How does an antibody grip a surface where hydrophobic helix faces sit beside acidic side chains and polar loops? It must cover the greasy parts while offering partners to the polar groups it takes out of water. That was the problem posed by this site on an ArsR family transcriptional regulator from Anaerolineales.

The target: MTQIQNEYTTSAVVFQLLAHPYRLQILDELRRGDACVCHLQAVLGRTQAYVSQQLRILREADVVIDEKDGLNVYYRIVNPHILQLMEVLMGQAKPSRSVPACPCPRCTEEEVCCN

The starting antibody Fv: VH: QVQLVQSGAEVKKPGSSVKVSCKASGYNITSKMTHWVRQAPGQGLEWIGYIYPEFNAIEYNQKFKDKATITADESTNTAYMELSSLRSEDTAVYYCARGFFGMHYWGQGTLVTVSS VL: DIQMTQSPSTLSASVGDRVTITCSASSSLITIHWYQQKPGKAPKLLIYTVTNLHSGVPARFSGSGSGTEFTLTISSLQPDDFATYYCHQDDSSPFTFGQGTKVEVK

Predicted starting complex, target first:
Amino acid sequence: MTQIQNEYTTSAVVFQLLAHPYRLQILDELRRGDACVCHLQAVLGRTQAYVSQQLRILREADVVIDEKDGLNVYYRIVNPHILQLMEVLMGQAKPSRSVPACPCPRCTEEEVCCN
Amino acid sequence: QVQLVQSGAEVKKPGSSVKVSCKASGYNITSKMTHWVRQAPGQGLEWIGYIYPEFNAIEYNQKFKDKATITADESTNTAYMELSSLRSEDTAVYYCARGFFGMHYWGQGTLVTVSS
Amino acid sequence: DIQMTQSPSTLSASVGDRVTITCSASSSLITIHWYQQKPGKAPKLLIYTVTNLHSGVPARFSGSGSGTEFTLTISSLQPDDFATYYCHQDDSSPFTFGQGTKVEVK
Repeated sequence: MTQIQNEYTTSAVVFQLLAHPYRLQILDELRRGDACVCHLQAVLGRTQAYVSQQLRILREADVVIDEKDGLNVYYRIVNPHILQLMEVLMGQAKPSRSVPACPCPRCTEEEVCCN
Repeated sequence: QVQLVQSGAEVKKPGSSVKVSCKASGYNITSKMTHWVRQAPGQGLEWIGYIYPEFNAIEYNQKFKDKATITADESTNTAYMELSSLRSEDTAVYYCARGFFGMHYWGQGTLVTVSS
Repeated sequence: DIQMTQSPSTLSASVGDRVTITCSASSSLITIHWYQQKPGKAPKLLIYTVTNLHSGVPARFSGSGSGTEFTLTISSLQPDDFATYYCHQDDSSPFTFGQGTKVEVK
């Protein structure tokens, strides 16, 4: 295994986490508010298995956490470095939007917004 | 559940080496960052380095780069730290810990005593 | 290296007291973490990334701060909270810890 052994290694890992279009799209959506897998699936237009795989990578790197709320699981960004980097590169998070194909409680019109 | 179990206490003579193991259960060690941290008797915590196999990443505190060697073995789900050229100042409890942003889970610690 | 200085080094308190521990960094930080350690035991994560409670940590613990000044607050001290507390930064290599704050029975 070729290993990077210098003080820039940790920063390089952070950029590797961001160097993927669908992970960027997931993170951009999560900046708008916490979201379940079905919300992210509808936004990305990819299978549940694919979205869950990308979320696993982010969760195992401690970028996001998952929280159970009733029968649903929601994801939230917990890493402020990621949030700051995305703001620099992509601007401020846009407002929450409805996702008609997602039935989860936070994405229905029964709530004012998806938290 | 997530657990890190370290090898037992060691008593070593100056000039020798020691290899401390940290066996992970409840997750794949390649998918997480594993740190090594030391605590000398009555002292605070000092970061030694980490390994993150999925990203081929390893980093050492410059103070320890010629003292410590950190490795991981996916087949046994175990991280290792080897300390070389031991001196009495190396007497400490050595911890492994998992986490990229904060150290979320810790091993129980391994006391390494270096005495003549 | 970023130096992390905790204040106070030792704090005497009674059950029920509000306890505040500060951590000052020699350079501006985005993130810090807080750990609790009891004698003969490994450290235990309390709060990560300034404000997030680790799983299983009681709600009486909270974190705040930004820039170079961060605080850990215990809103109502309990008998289980007498321990040593450490702040920790992993923004910049080498990763460093504060010297610790021992919270002991008054």

Every structure and outcome here came from computation, and none from measurement. Numbering runs sequentially along each chain. Binder residues carry VH or VL, and all others belong to the target.

At the start, VH F55 and VH F100 lay against the helix bearing V13 and L17, while VL covered the region from R76 to Q84. Each trial modified the best design so far, the incumbent.

## Trial 1

Carrying VH K32->H, VH E59->Q and VL I30->Y, the binder was predicted to bind better, and became the incumbent. Histidine kept lysine's contacts with E60 but gave up the D62 salt bridge, and tyrosine lost P80. Glutamine kept the hydrogen bond to T10 and added one to the N6 backbone. Removing an acid near E7 may have helped, though no substitution was tested alone.

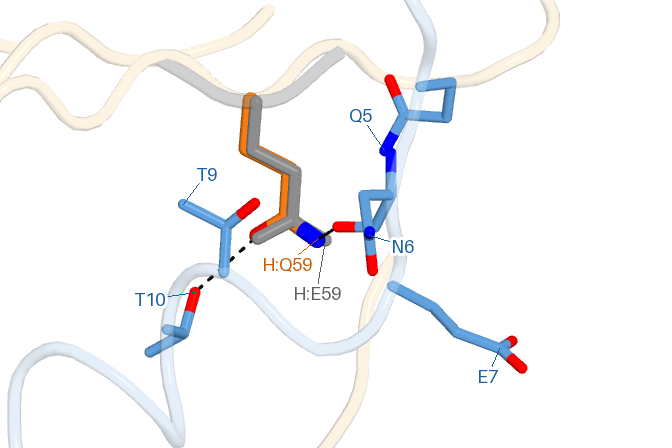
VH E59->Q beside N6, E7 and T10, with the old side chain gray, the new one orange and target residues blue. Throughout, dashed lines are the polar contacts of just the one model drawn; the description keeps to bonds found in a majority of the models.

## Trial 2

Checked in silico, VH H32->R, VL Y30->T and VL Y48->I looked like a downgrade. Arginine formed a salt bridge with E60 and isoleucine still met V78, but threonine only grazed H81 and Q84, where tyrosine had rested. The binder also shifted, and VH Y50 lost a hydrogen bond to T10. These losses perhaps outweighed the new charge pair.

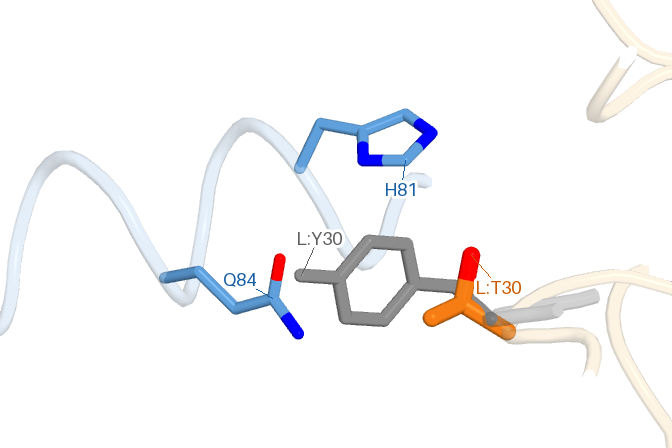
VL Y30->T beside H81 and Q84.

## Trial 3

With VH Y50->E and VH I58->L engineered in, the target was predicted to find the binder a far looser partner. No reliable binding arrangement emerged. Isoleucine had merely brushed T9, whereas tyrosine had hydrogen-bonded to both the backbone and side chain of T10, so trading that ring for a shorter acid was the likelier cause.

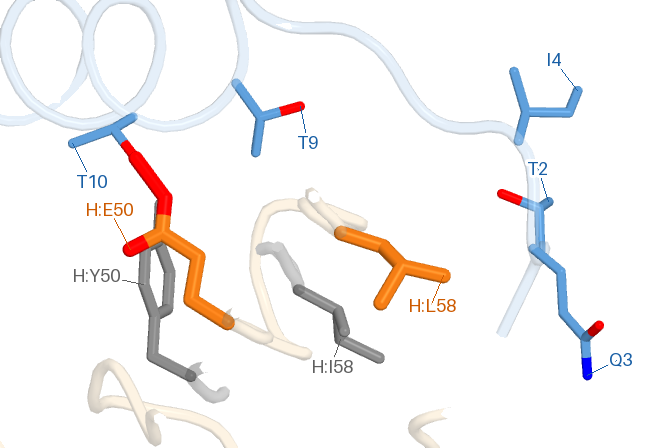
VH I58->L and VH Y50->E near Q3, T9 and T10.

## Trial 4

With VH I58->L, VL Y30->R and VL T49->L, the modelled hold on the target loosened sharply, leaving the new contacts uncertain. Threonine had hydrogen-bonded to the V78 backbone, which leucine's side chain cannot do, and arginine replaced the ring against H81 and Q84 with a flexible charge. Either could have unsettled VL.

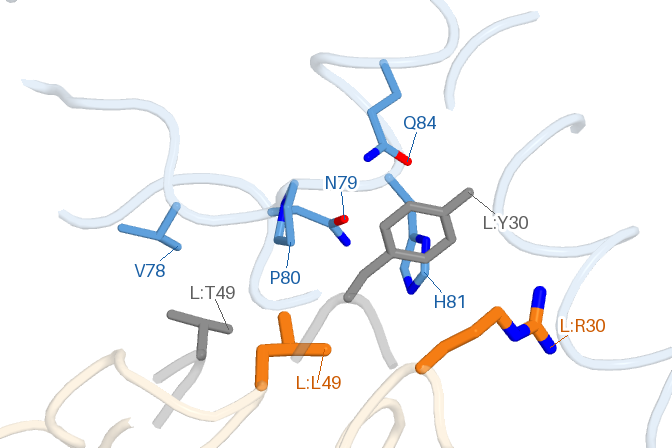
VL T49->L and VL Y30->R near V78, P80, H81 and Q84.

## Trial 5

Binding was computed for VH S31->I and VH F55->L, which hurt it badly. The binder could not be placed with confidence. Serine had scarcely reached R56 and E60, but phenylalanine had spanned V13, Q16 and L17. Leucine, though hydrophobic too, may have been too small for that stretch of helix.

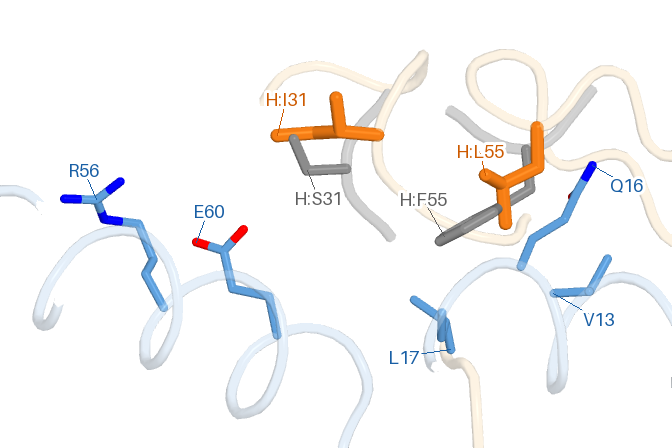
VH F55->L and VH S31->I with V13, Q16, L17, R56 and E60.

## Trial 6

With VH S31->R, VH Y50->F and VL Y48->H applied, predicted binding was reduced. Histidine preserved the V78 contact. Arginine reached E60 but brought its positive charge close to R56. Phenylalanine, lacking tyrosine's hydroxyl, lost both hydrogen bonds to T10 and leaned on T9. Repulsion and lost bonds were both plausible costs.

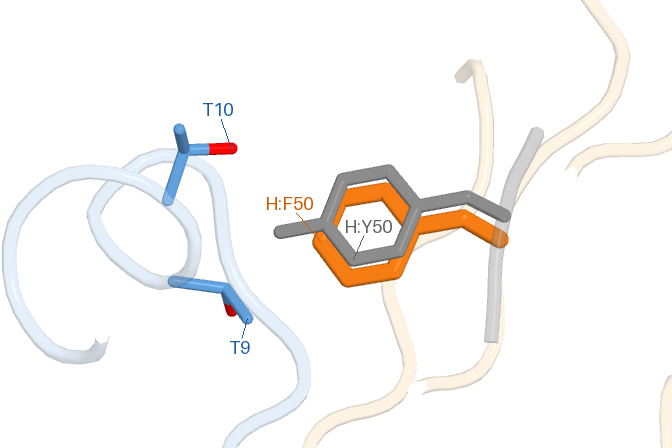
VH Y50->F beside T9 and T10.

## Trial 7

Carrying VH I58->S, VH F101->Y and VL D91->L, the binder was severely impaired in predicted binding, with no trustworthy complex to inspect. Leucine could not replace aspartate's hydrogen bond to H81, and tyrosine's hydroxyl may have crowded the spot where phenylalanine met D62 and N79. The isoleucine had made little contact.

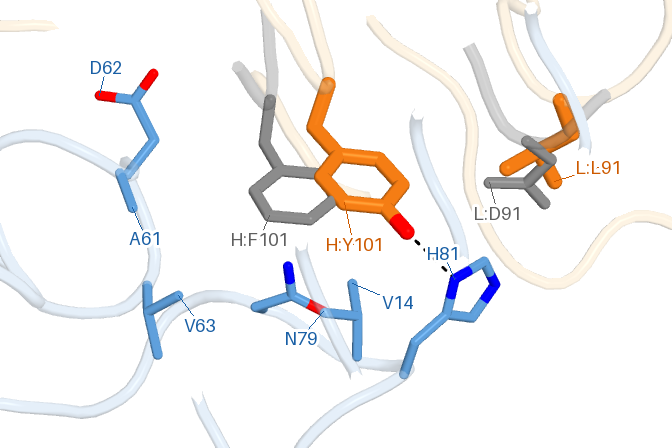
VH F101->Y and VL D91->L near D62, N79 and H81.

## Trial 8

Checked in silico, VH E54->R and VL Y30->I looked like an upgrade, and both were carried forward. Glutamate had sat close to another acid, E60, and arginine turned that repulsion into a salt bridge. Restoring the original isoleucine recovered P80 alongside H81 and Q84. Either could have helped, as could new contacts elsewhere with Q3, Q5 and D62.

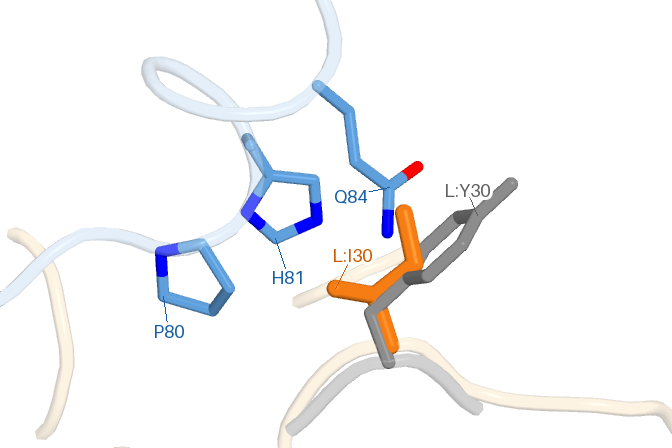
VL Y30->I beside P80, H81 and Q84.

## Trial 9

Given VH A57->P, VH I58->L and VH H104->N, the binder was expected to be a looser partner. Proline settled against T9 and V13, and leucine gained a backbone hydrogen bond with I4. However, asparagine nearly let go of D62, VH Q59 lost its bond to T10, and VL N52 lost its bond to R76. The gains apparently did not cover the losses.

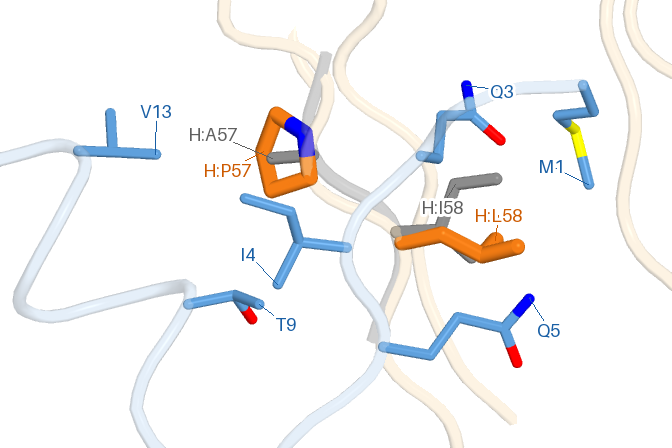
VH I58->L and VH A57->P near Q3, I4, T9 and V13.

## Trial 10

With VH Y52->W, VH F55->T and VL N52->T, the computed hold loosened greatly, and no dependable orientation was found. Both original rings had touched V13, so enlarging one while removing the other may have spoiled the fit. Asparagine's hydrogen bond to R76 was also at stake.

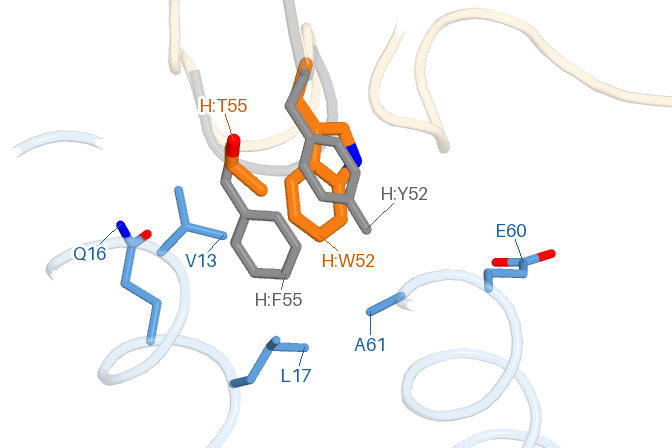
VH F55->T and VH Y52->W, laid onto the earlier pose near V13, Q16 and L17.

## Trial 11

Binding was modelled for VH H32->R, VH I58->L and VH Q59->E, which hurt it. Arginine gained a salt bridge with D62 but approached the positive R59. Leucine only skimmed Q3, and glutamate lost glutamine's bond to the N6 backbone. An amide can donate hydrogen bonds where a carboxylate cannot, which may matter along this loop.

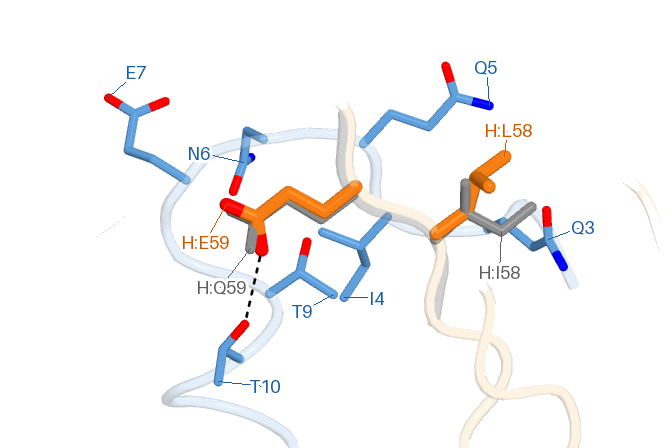
VH Q59->E and VH I58->L near Q3, N6, E7 and T10.

## Trial 12

With VH M33->A, VH I58->L and VL V50->T applied, predicted binding was enhanced, giving a new incumbent. Direct contacts did not explain it: leucine met Q3 as isoleucine had, and the other two positions made no lasting contact before or after. Subtle repacking may have helped, since VH Q59 now bonded to the E7 backbone, the VH F101 backbone bonded to D62, and VL F95 reached T10.

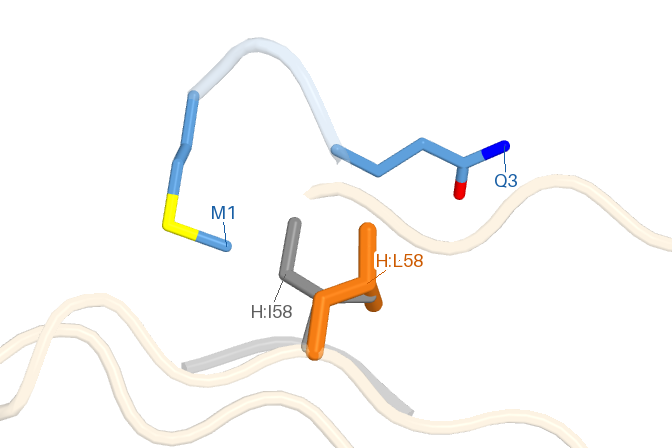
VH I58->L beside M1 and Q3.

## Trial 13

Carrying VH S31->I, VH F101->D and VL D91->L, the binder was predicted to bind far worse, and its placement was unresolved. Serine had hardly engaged E60, but phenylalanine had covered D62, V63 and N79. An aspartate there would probably repel D62, while leucine again removed the hydrogen-bond partner of H81.

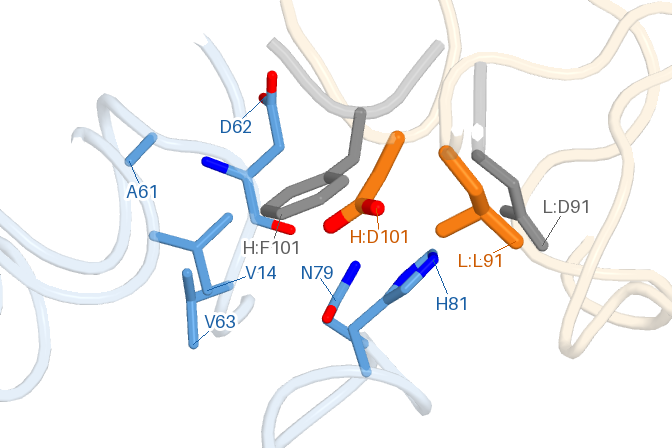
VH F101->D and VL D91->L, laid onto the earlier pose near D62, V63, N79 and H81.

## Trial 14

Checked in silico, VH Y52->K and VL T49->Y looked like a major downgrade, yielding no convincing complex. Lysine brought charge where a ring had met hydrophobic V13. Tyrosine was perhaps too bulky where threonine had bonded to the V78 backbone and nestled against P80.

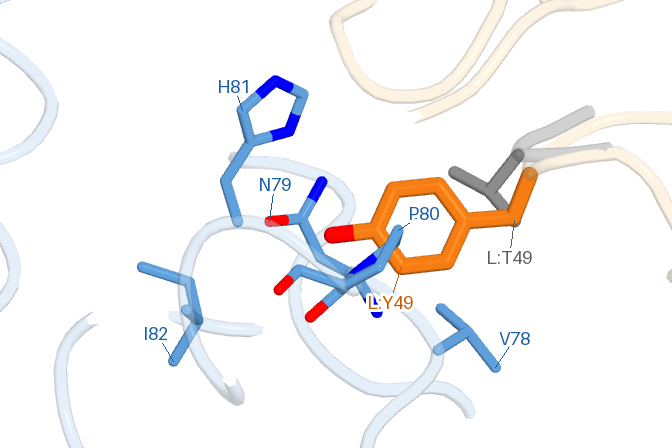
VL T49->Y, laid onto the earlier pose near V78, N79 and P80.

## Trial 15

With VH Q59->D, VH H104->F and VL T49->V built in, the target was expected to find the binder a looser partner. Phenylalanine kept histidine's contact with D62. Aspartate retained T9 but lost the hydrogen bonds to E7 and T10. Valine, shaped like threonine without the hydroxyl, retained P80 but lost the V78 bond, and VL N52 lost its bond to R76. Packing alone seemed insufficient.

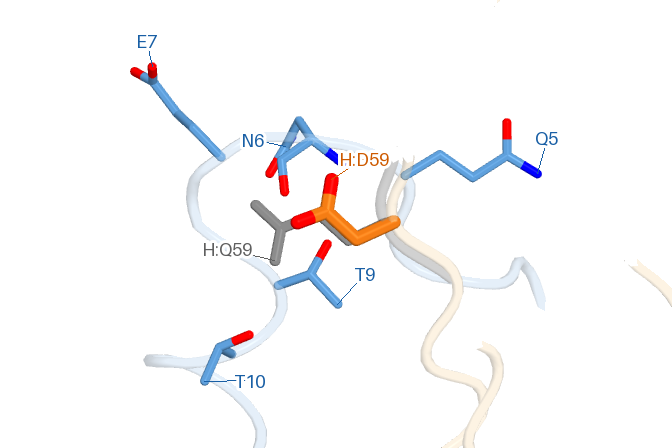
VH Q59->D beside E7, T9 and T10.

## Trial 16

With VH F100->R, VH F101->M and VL F95->T, the predicted hold loosened drastically, and new contacts could not be assigned. Together the three rings had covered T10, V13, V14, A61, D62, V63 and N79. Removing them and adding charge beside the valines probably disrupted the hydrophobic centre.

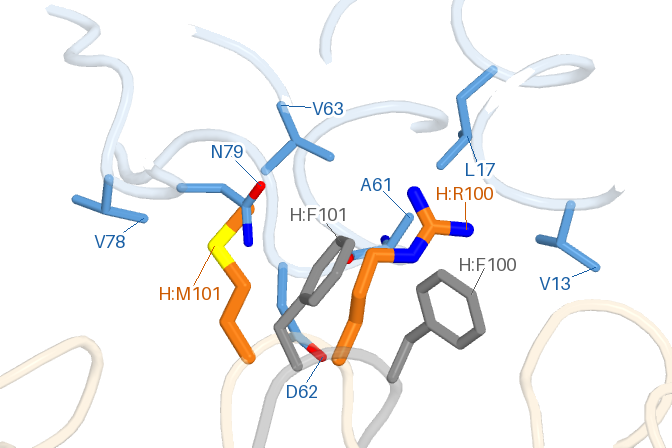
VH F100->R and VH F101->M, laid onto the earlier pose near V13, A61, D62 and V63.

## What the target asked for

The best design came from trial 12 and was predicted to bind far better than the start, with a confidently modelled interface. It carried VH K32->H, VH M33->A, VH E54->R, VH I58->L, VH E59->Q and VL V50->T.

Its sequence: VH: QVQLVQSGAEVKKPGSSVKVSCKASGYNITSHATHWVRQAPGQGLEWIGYIYPRFNALQYNQKFKDKATITADESTNTAYMELSSLRSEDTAVYYCARGFFGMHYWGQGTLVTVSS VL: DIQMTQSPSTLSASVGDRVTITCSASSSLITIHWYQQKPGKAPKLLIYTTTNLHSGVPARFSGSGSGTEFTLTISSLQPDDFATYYCHQDDSSPFTFGQGTKVEVK

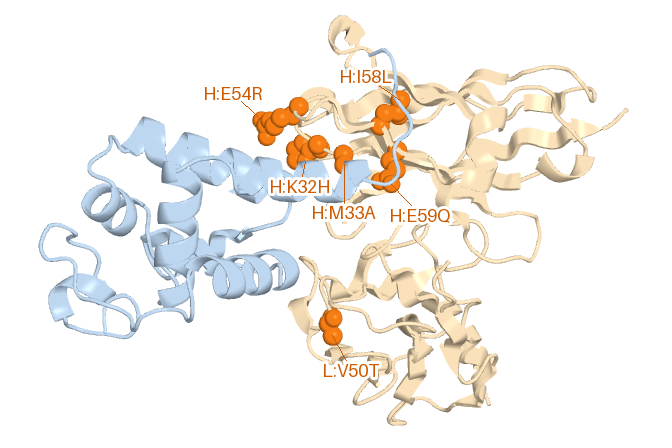
The whole final complex, with the target pale blue, the binder pale orange and side chains that differ from the start as orange spheres.

Because substitutions always came in groups, preferences at single positions remained inferences. The predictions favored an aromatic centre, with VH Y52, VH F55 and VH F100 around V13, and VH F101 against D62 and N79. Beside it they favored specific polar partners: the VH Y50 hydroxyl for T10, a neutral amide at VH 59 for the backbone near E7, and a positive charge at VH 54 for E60. In VL, they favored the small hydroxyl side chain of VL T49 at V78, VL N52 at R76, VL D91 at H81 and hydrophobic VL I30 over P80.

They disfavored designs that shrank or charged the central rings, stripped away those hydrogen-bonding groups, placed acids near E7, E60 or D62, or put arginine at VH 31 or VH 32, close to the target's own arginines.